Scientist: The target is an XRE family transcriptional regulator with a cupin sensor, from Pseudomonadota.

Target sequence: MNERITPPDDGRASDPHVGSNLRNLRKAKGLSLQRLAEASGVSVGMISQVERGLANPSMRLLTSLRRALNISMQELFGDVATAAPSNADPHFVRRRENRPVIDLGTLHKELLTPTDRHHLQIMILRLEPGGESGGKALSYPAEKGGLVLAGKVMLSVDGEVAEMTEGDSFVFDSVRPHFLRNSSDAPAEVLWIIGAVQFDRHL

Starting minibinder: SDEGLSPEERARRARIRPELDHLAALIAFLRAKGEVDPEIVDNLEDLLEFTRRTMSPRVLGWLTLFVEHALDGNY

Folding the sequences together gives this model.
């Protein structure tokens, strides 16, 4: 969706605390963007976008940056504002502006799950053309399912392939080899759900 | 210390702690499988420890997503 790939107008596309910490740590080490890019192997553009809160980094990208800066993960996430007081929202709610968003290049992940949900994960995957998720996924006991929100994607599960468009839904056992790919020339968005709950019948 | 926390803060920590326990189990699984770069797993453990101390829902959200990325091979 446009809000996830456009500059934030209210902070929803990124986490400004990580970006501000990164900028401050880089400057404290006396490094220009160019020098950090050279030392880390991360492009100047990507470092700049992360520092300005326009993109969120992957763990691999953060690992490269922390190694180049010789800092800890805690320094990158340190001084994070405490969560809004619980009296602002019920504990089972996550507001759109408080969602973590991870930029993996042609794949973006936005976490929707409130903090008190520990057996169910809900996210929005945005796949640019050629984007892919799950191609090297580890097998473990869980179910994955979802709904195509926009565009067209191909889902492969254990070699069985389905092309899906807006409104199509799916579910599969994540112990099976699987991947989701956008082979079209337009962005796609998928509501992606990972659950480990044993479902009992309820009214 | 936990004794100095308001009832609201104690309730928030009680809600977050099961999520952290689940994530800890997943990180242990990632390490046992040995398919993910050990430095990535080390960084996930560091972030888990930091989240346990702070009980920050925002940092918990980052940690959850990073663990899911590692499970999906997209880290």

Colleague: All the structures and binding outcomes here are computed predictions, not measurements.

Scientist: The first round is W62Y, in the binder's third helix. What happens?

Colleague: It is predicted to stabilize the complex, and becomes the baseline. Trp62 hydrogen-bonds to the target's Asp15 and rests against Val18, Asn56, Pro57 and Phe77. Tyr62 keeps Phe77 and reaches Pro100, while binder residues Phe50, Thr54 and Ser56 meet the target's Ala81. The smaller ring may let the helices settle more comfortably.

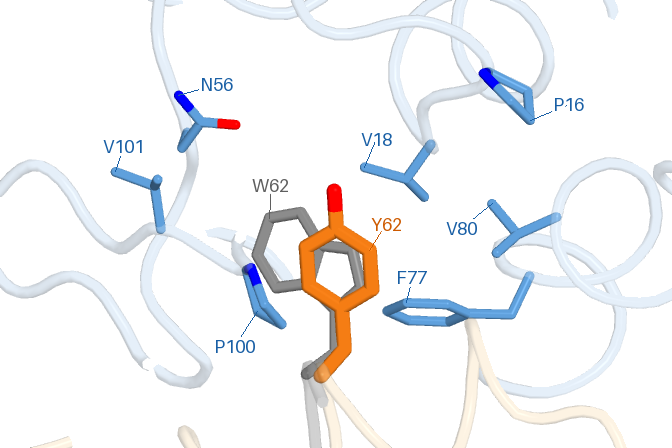
W62Y, with the old side chain in gray, the new one in orange, and target residues including Val18, Phe77 and Pro100 in blue. These views use one predicted model apiece and draw its polar contacts as dashes; the text counts only contacts that most of the models share.

Scientist: What about R58V, in the same helix?

Colleague: The predicted effect is neutral, so Arg58 stays. Arginine touches the target's Val80 and Ala83, and valine touches Pro16 and Val80, apparently an even exchange of nonpolar contacts.

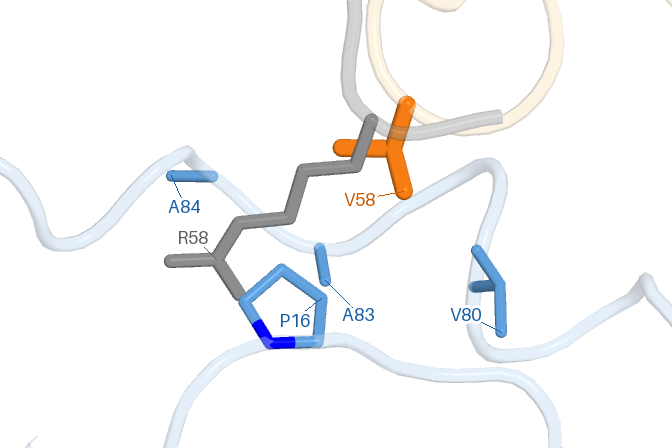
R58V beside target residues Pro16, Val80 and Ala83.

Scientist: And S56F, in the loop before that helix?

Colleague: It is predicted to be very harmful, and is dropped. Ser56 sits against the target's Ala81, whereas phenylalanine finds no lasting partner, and the binder's Phe50 and Thr54 lose Ala81 too. Those losses alone hardly explain so large an effect; perhaps the loop cannot accommodate a bulky ring.

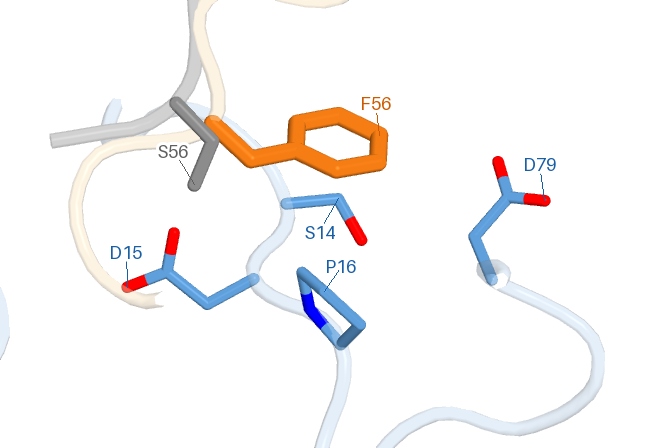
S56F, with the old binder laid onto the new pose, near target residues Asp15, Pro16 and Asp79.

Scientist: How does H69S, late in the third helix, fare?

Colleague: This mutation is predicted to be helpful and joins the baseline. His69 lies against the target's Ile102, Leu104 and Lys109, hydrogen-bonding to the lysine. Serine keeps only the hydrogen bond, but the binder's Leu65 gains contact with target Lys109 and Met123, and its Asn74 with target Leu107. Removing bulk may let these neighbors fit better.

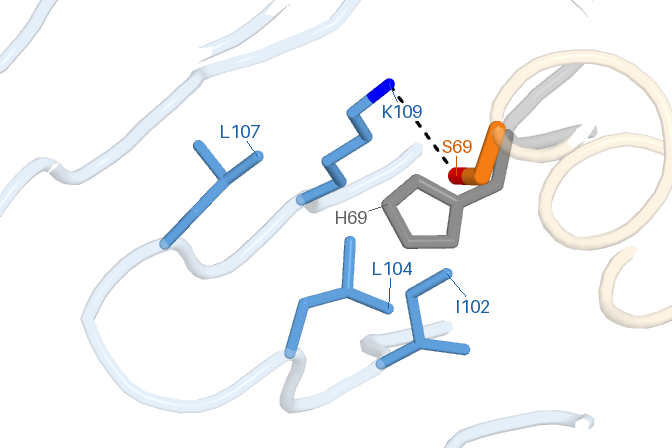
H69S among target residues Ile102, Leu104, Leu107 and Lys109.

Scientist: What does N43D do in the second helix?

Colleague: It is predicted to stabilize the complex, so it is carried forward. Asn43 hydrogen-bonds to the target's Thr63 and Arg66 and touches Met73. Aspartate retains these partners, adds Met59 and forms a salt bridge with Arg66. Facing that arginine with a negative charge, at almost no change in shape, probably accounts for the gain. The binder's Ser69 meanwhile loses its bond to target Lys109, suggesting that bond is dispensable.

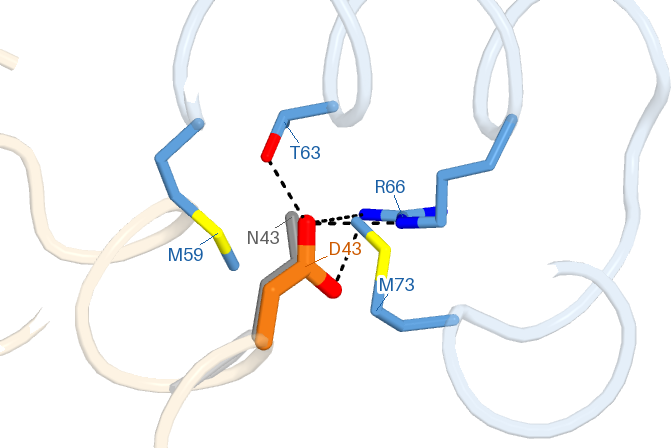
N43D with target residues Met59, Thr63, Arg66 and Met73.

Scientist: And E49K, further along that helix?

Colleague: The charge reversal is predicted to be harmless, but brings no gain and is not kept. Either side chain only grazes the target's Gln74, so its charge likely matters little.

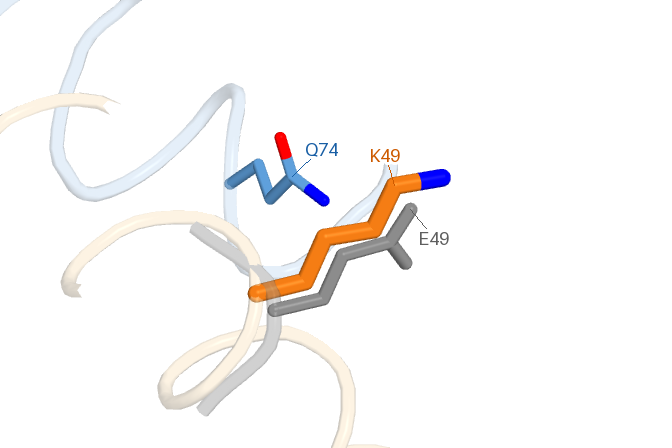
E49K near the target's Gln74.

Scientist: What comes of P57A, at the start of the third helix?

Colleague: Predicted stability is about the same, and the baseline stands. Proline and alanine both just brush the target's Thr115. The binder's Phe50, Thr54 and Ser56 lose target Ala81 without evident cost, which argues against that contact explaining the S56F result.

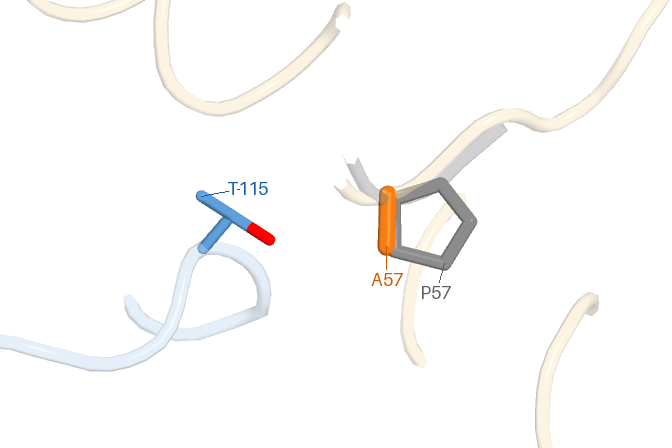
P57A near the target's Thr115.

Scientist: How about F66L, in the middle of that helix?

Colleague: It is predicted to be harmless, though Phe66 remains in the baseline. The ring contacts the target's Met59, Leu62, Phe77 and Ile102. Leucine keeps Met59 and Ile102 and adds Ser58, while the binder's Tyr62 picks up target Pro57 and Leu62. The tyrosine may cover for the missing ring.

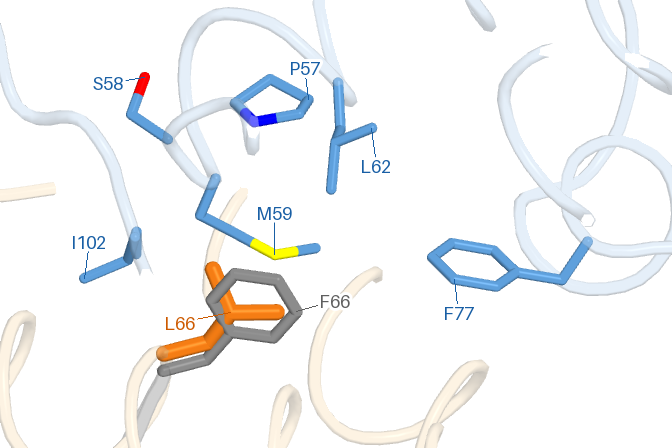
F66L among target residues Ser58, Met59, Leu62, Phe77 and Ile102.

Scientist: In the first helix, what does E19A do?

Colleague: Little change is predicted, and it is set aside. Glu19 runs along the target's Thr115, Asp116 and Arg117, hydrogen-bonding to the Arg117 backbone. Alanine reaches only Asp116, so the longer side chain's hold on this loop seems to add little.

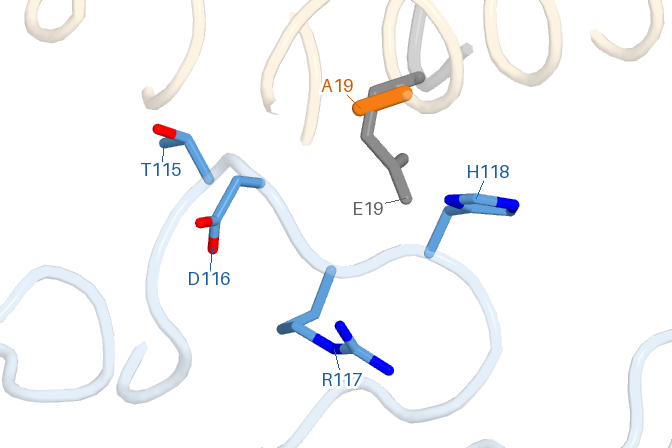
E19A beside target residues Thr115, Asp116 and Arg117.

Scientist: And D46E, in the second helix?

Colleague: The prediction is neutral, leaving Asp46 in place. Both acids hydrogen-bond to the target backbone at Met73 and Gln74. Glutamate gives up the other hydrogen bonds to Gln74 and makes one to Ser72. Either length appears able to engage this stretch of backbone.

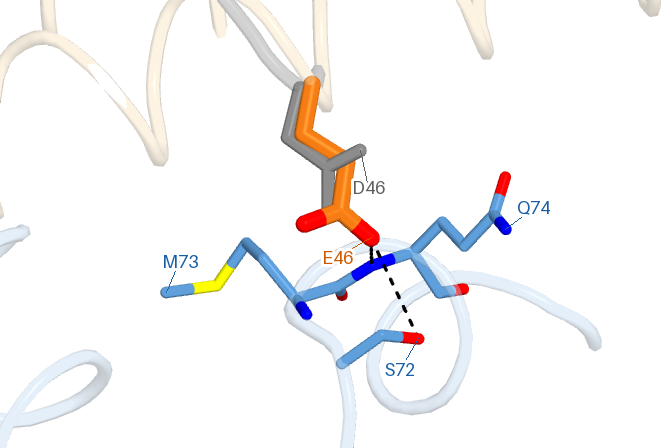
D46E with target residues Ser72, Met73 and Gln74.

Scientist: What about R53E, near that helix's end?

Colleague: It is predicted neither to help nor to harm, so the baseline holds. Arg53 hydrogen-bonds to the target's Gln74, which glutamate scarcely reaches. The salt bridge from binder Arg58 to target Asp15 also disappears, so neither link looks essential.

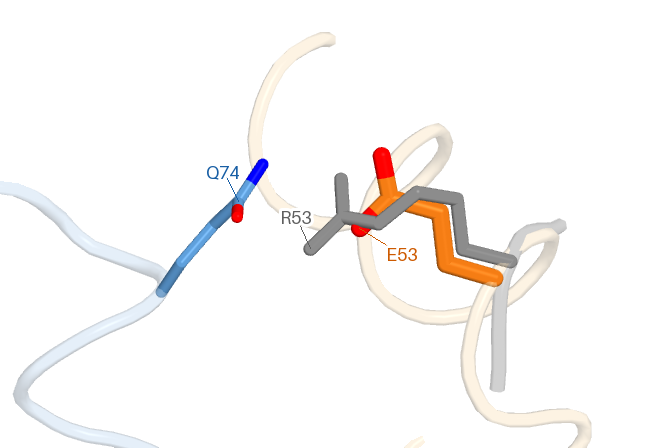
R53E beside the target's Gln74.

Scientist: How does H22L do in the first helix?

Colleague: This one is predicted to be harmless, with no advantage to carry forward. Histidine leans on the target's Val197, and leucine on His118 instead. One peripheral contact seems as good as the other.

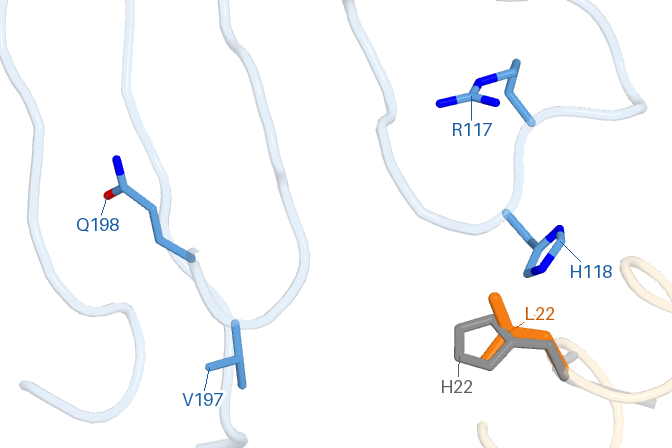
H22L with target residues His118 and Val197.

Scientist: Back in the third helix, what does R58K give?

Colleague: No real change in predicted stability, and arginine stays. In this baseline Arg58 forms a salt bridge with the target's Asp15 and touches Ala83, while lysine simply rests on Val80. As with valine, the position appears tolerant.

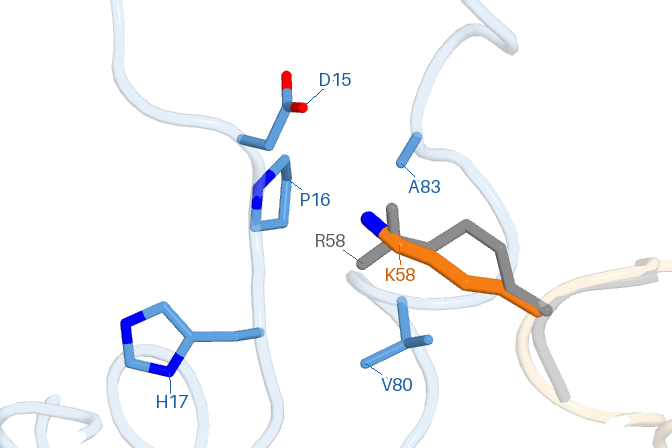
R58K near target residues Asp15, Val80 and Ala83.

Scientist: And P18V, in the first helix?

Colleague: It is predicted to make no difference and is not adopted. Neither proline nor valine holds a persistent contact with the target, which fits that outcome.

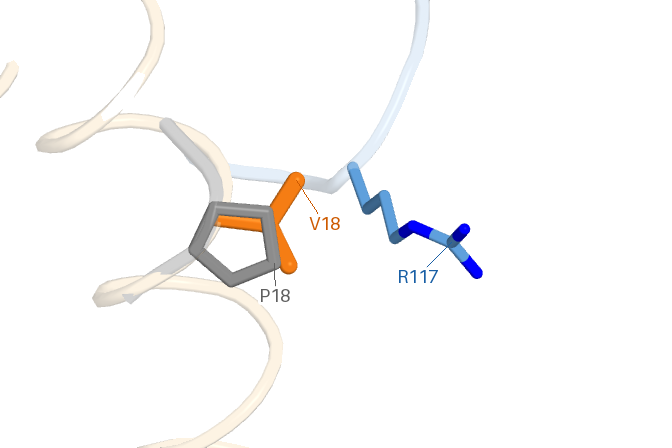
P18V shown with the target's Arg117.

Scientist: What happens next door with E19Q?

Colleague: The predicted effect is negligible, so Glu19 remains. Glutamine trades the contacts with target Thr115, Asp116 and Arg117, including the backbone hydrogen bond, for contact with His118. Taken with E19A, this suggests no charge is needed here.

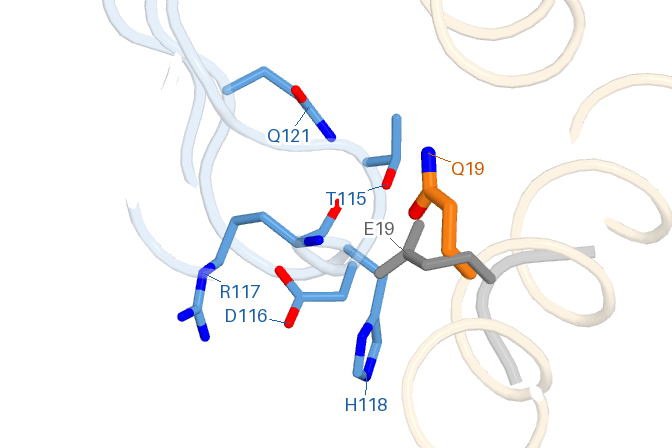
E19Q beside target residues Thr115, Asp116, Arg117 and His118.

Scientist: How does L65W, in the third helix, turn out?

Colleague: It is predicted to destabilize the complex, and the baseline keeps Leu65. Leucine nestles among the target's Pro100, Val101, Ile102, Leu111 and Met123. Tryptophan holds Ile102 and Leu111 and reaches Ser58, but loses the rest. This hydrophobic patch probably fits a compact branched side chain better than a broad, rigid ring.

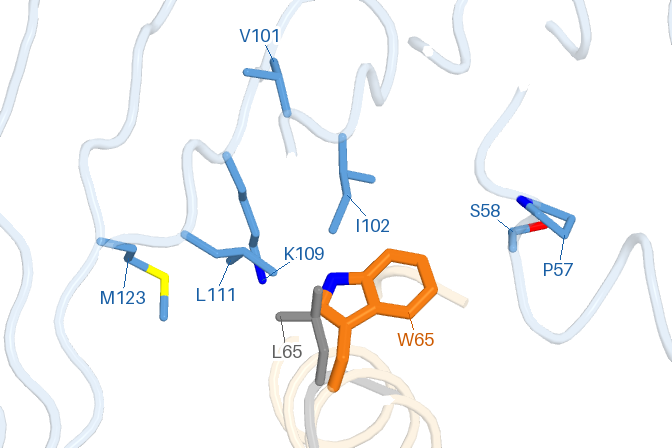
L65W among target residues Ser58, Val101, Ile102, Leu111 and Met123.

Scientist: What about R15N, in the first helix?

Colleague: It is predicted to be harmless, but is not retained. Arg15 touches the target's His91 and forms a salt bridge with Asp116; asparagine merely touches Asp116. That charge pair seems to contribute little.

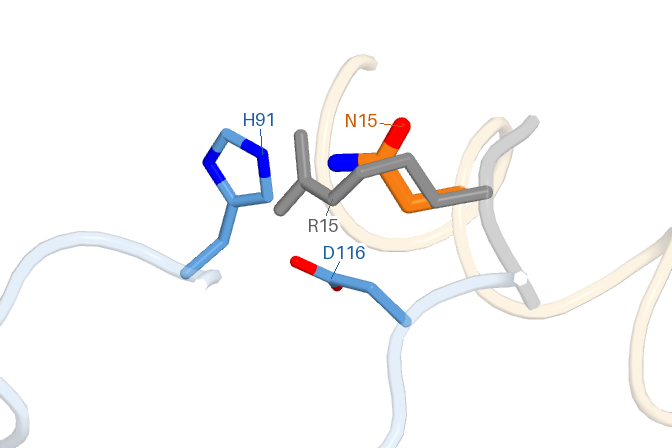
R15N with target residues His91 and Asp116.

Scientist: And R53S, in the second helix?

Colleague: This round is predicted to be neutral, and the baseline is unchanged. Serine loses arginine's hydrogen bond to the target's Gln74 and finds no replacement. As with R53E, the bond appears optional.

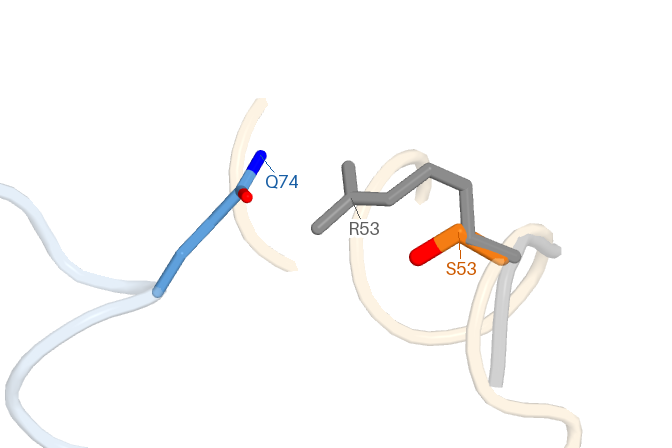
R53S near the target's Gln74.

Scientist: Which design comes out best overall?

Colleague: The one carrying W62Y, H69S and N43D. It is predicted to form a far more stable complex than the starting design, and its interface is modelled with confidence.

Its sequence: SDEGLSPEERARRARIRPELDHLAALIAFLRAKGEVDPEIVDDLEDLLEFTRRTMSPRVLGYLTLFVESALDGNY

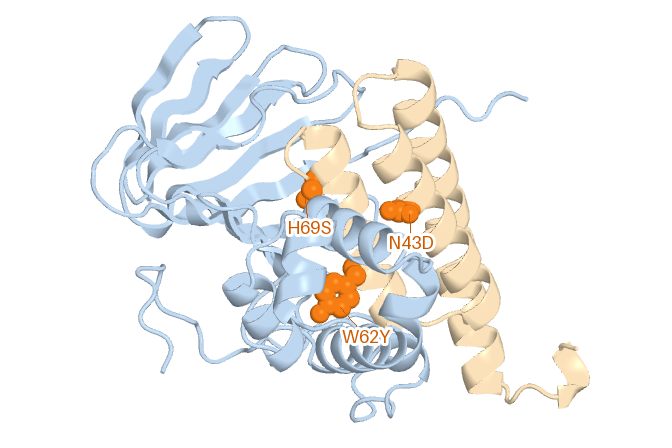
The whole final complex, with the target in pale blue, the binder in pale orange, and the side chains changed by N43D, W62Y and H69S as orange spheres.

Scientist: So what does this target want from a binder?

Colleague: The predictions favor a hydrophobic center with acidic residues around it. On the second helix, the binder's Ile40, Leu47 and Phe50 cover a target surface that includes Met59, Met73 and Phe77. Aspartate is favored over asparagine at binder position 43, joining Glu39 opposite the target's Arg66, and either acid serves at position 46.

On the third helix, they favor tyrosine over tryptophan at 62, leucine at 65, phenylalanine or leucine at 66, and a small serine over histidine at 69. The binder's Glu68 and Asp72 pair with target Lys109, though like binder positions 39, 40, 47 and 50 they are never varied, so their importance is inferred from contacts alone.

Binder positions 15, 18, 19, 22, 49, 53, 57 and 58 tolerate the individual mutations tried, even where a hydrogen bond or salt bridge is lost. What the predictions disfavor is added bulk at two sites: tryptophan at 65 and, above all, phenylalanine in place of the loop's Ser56.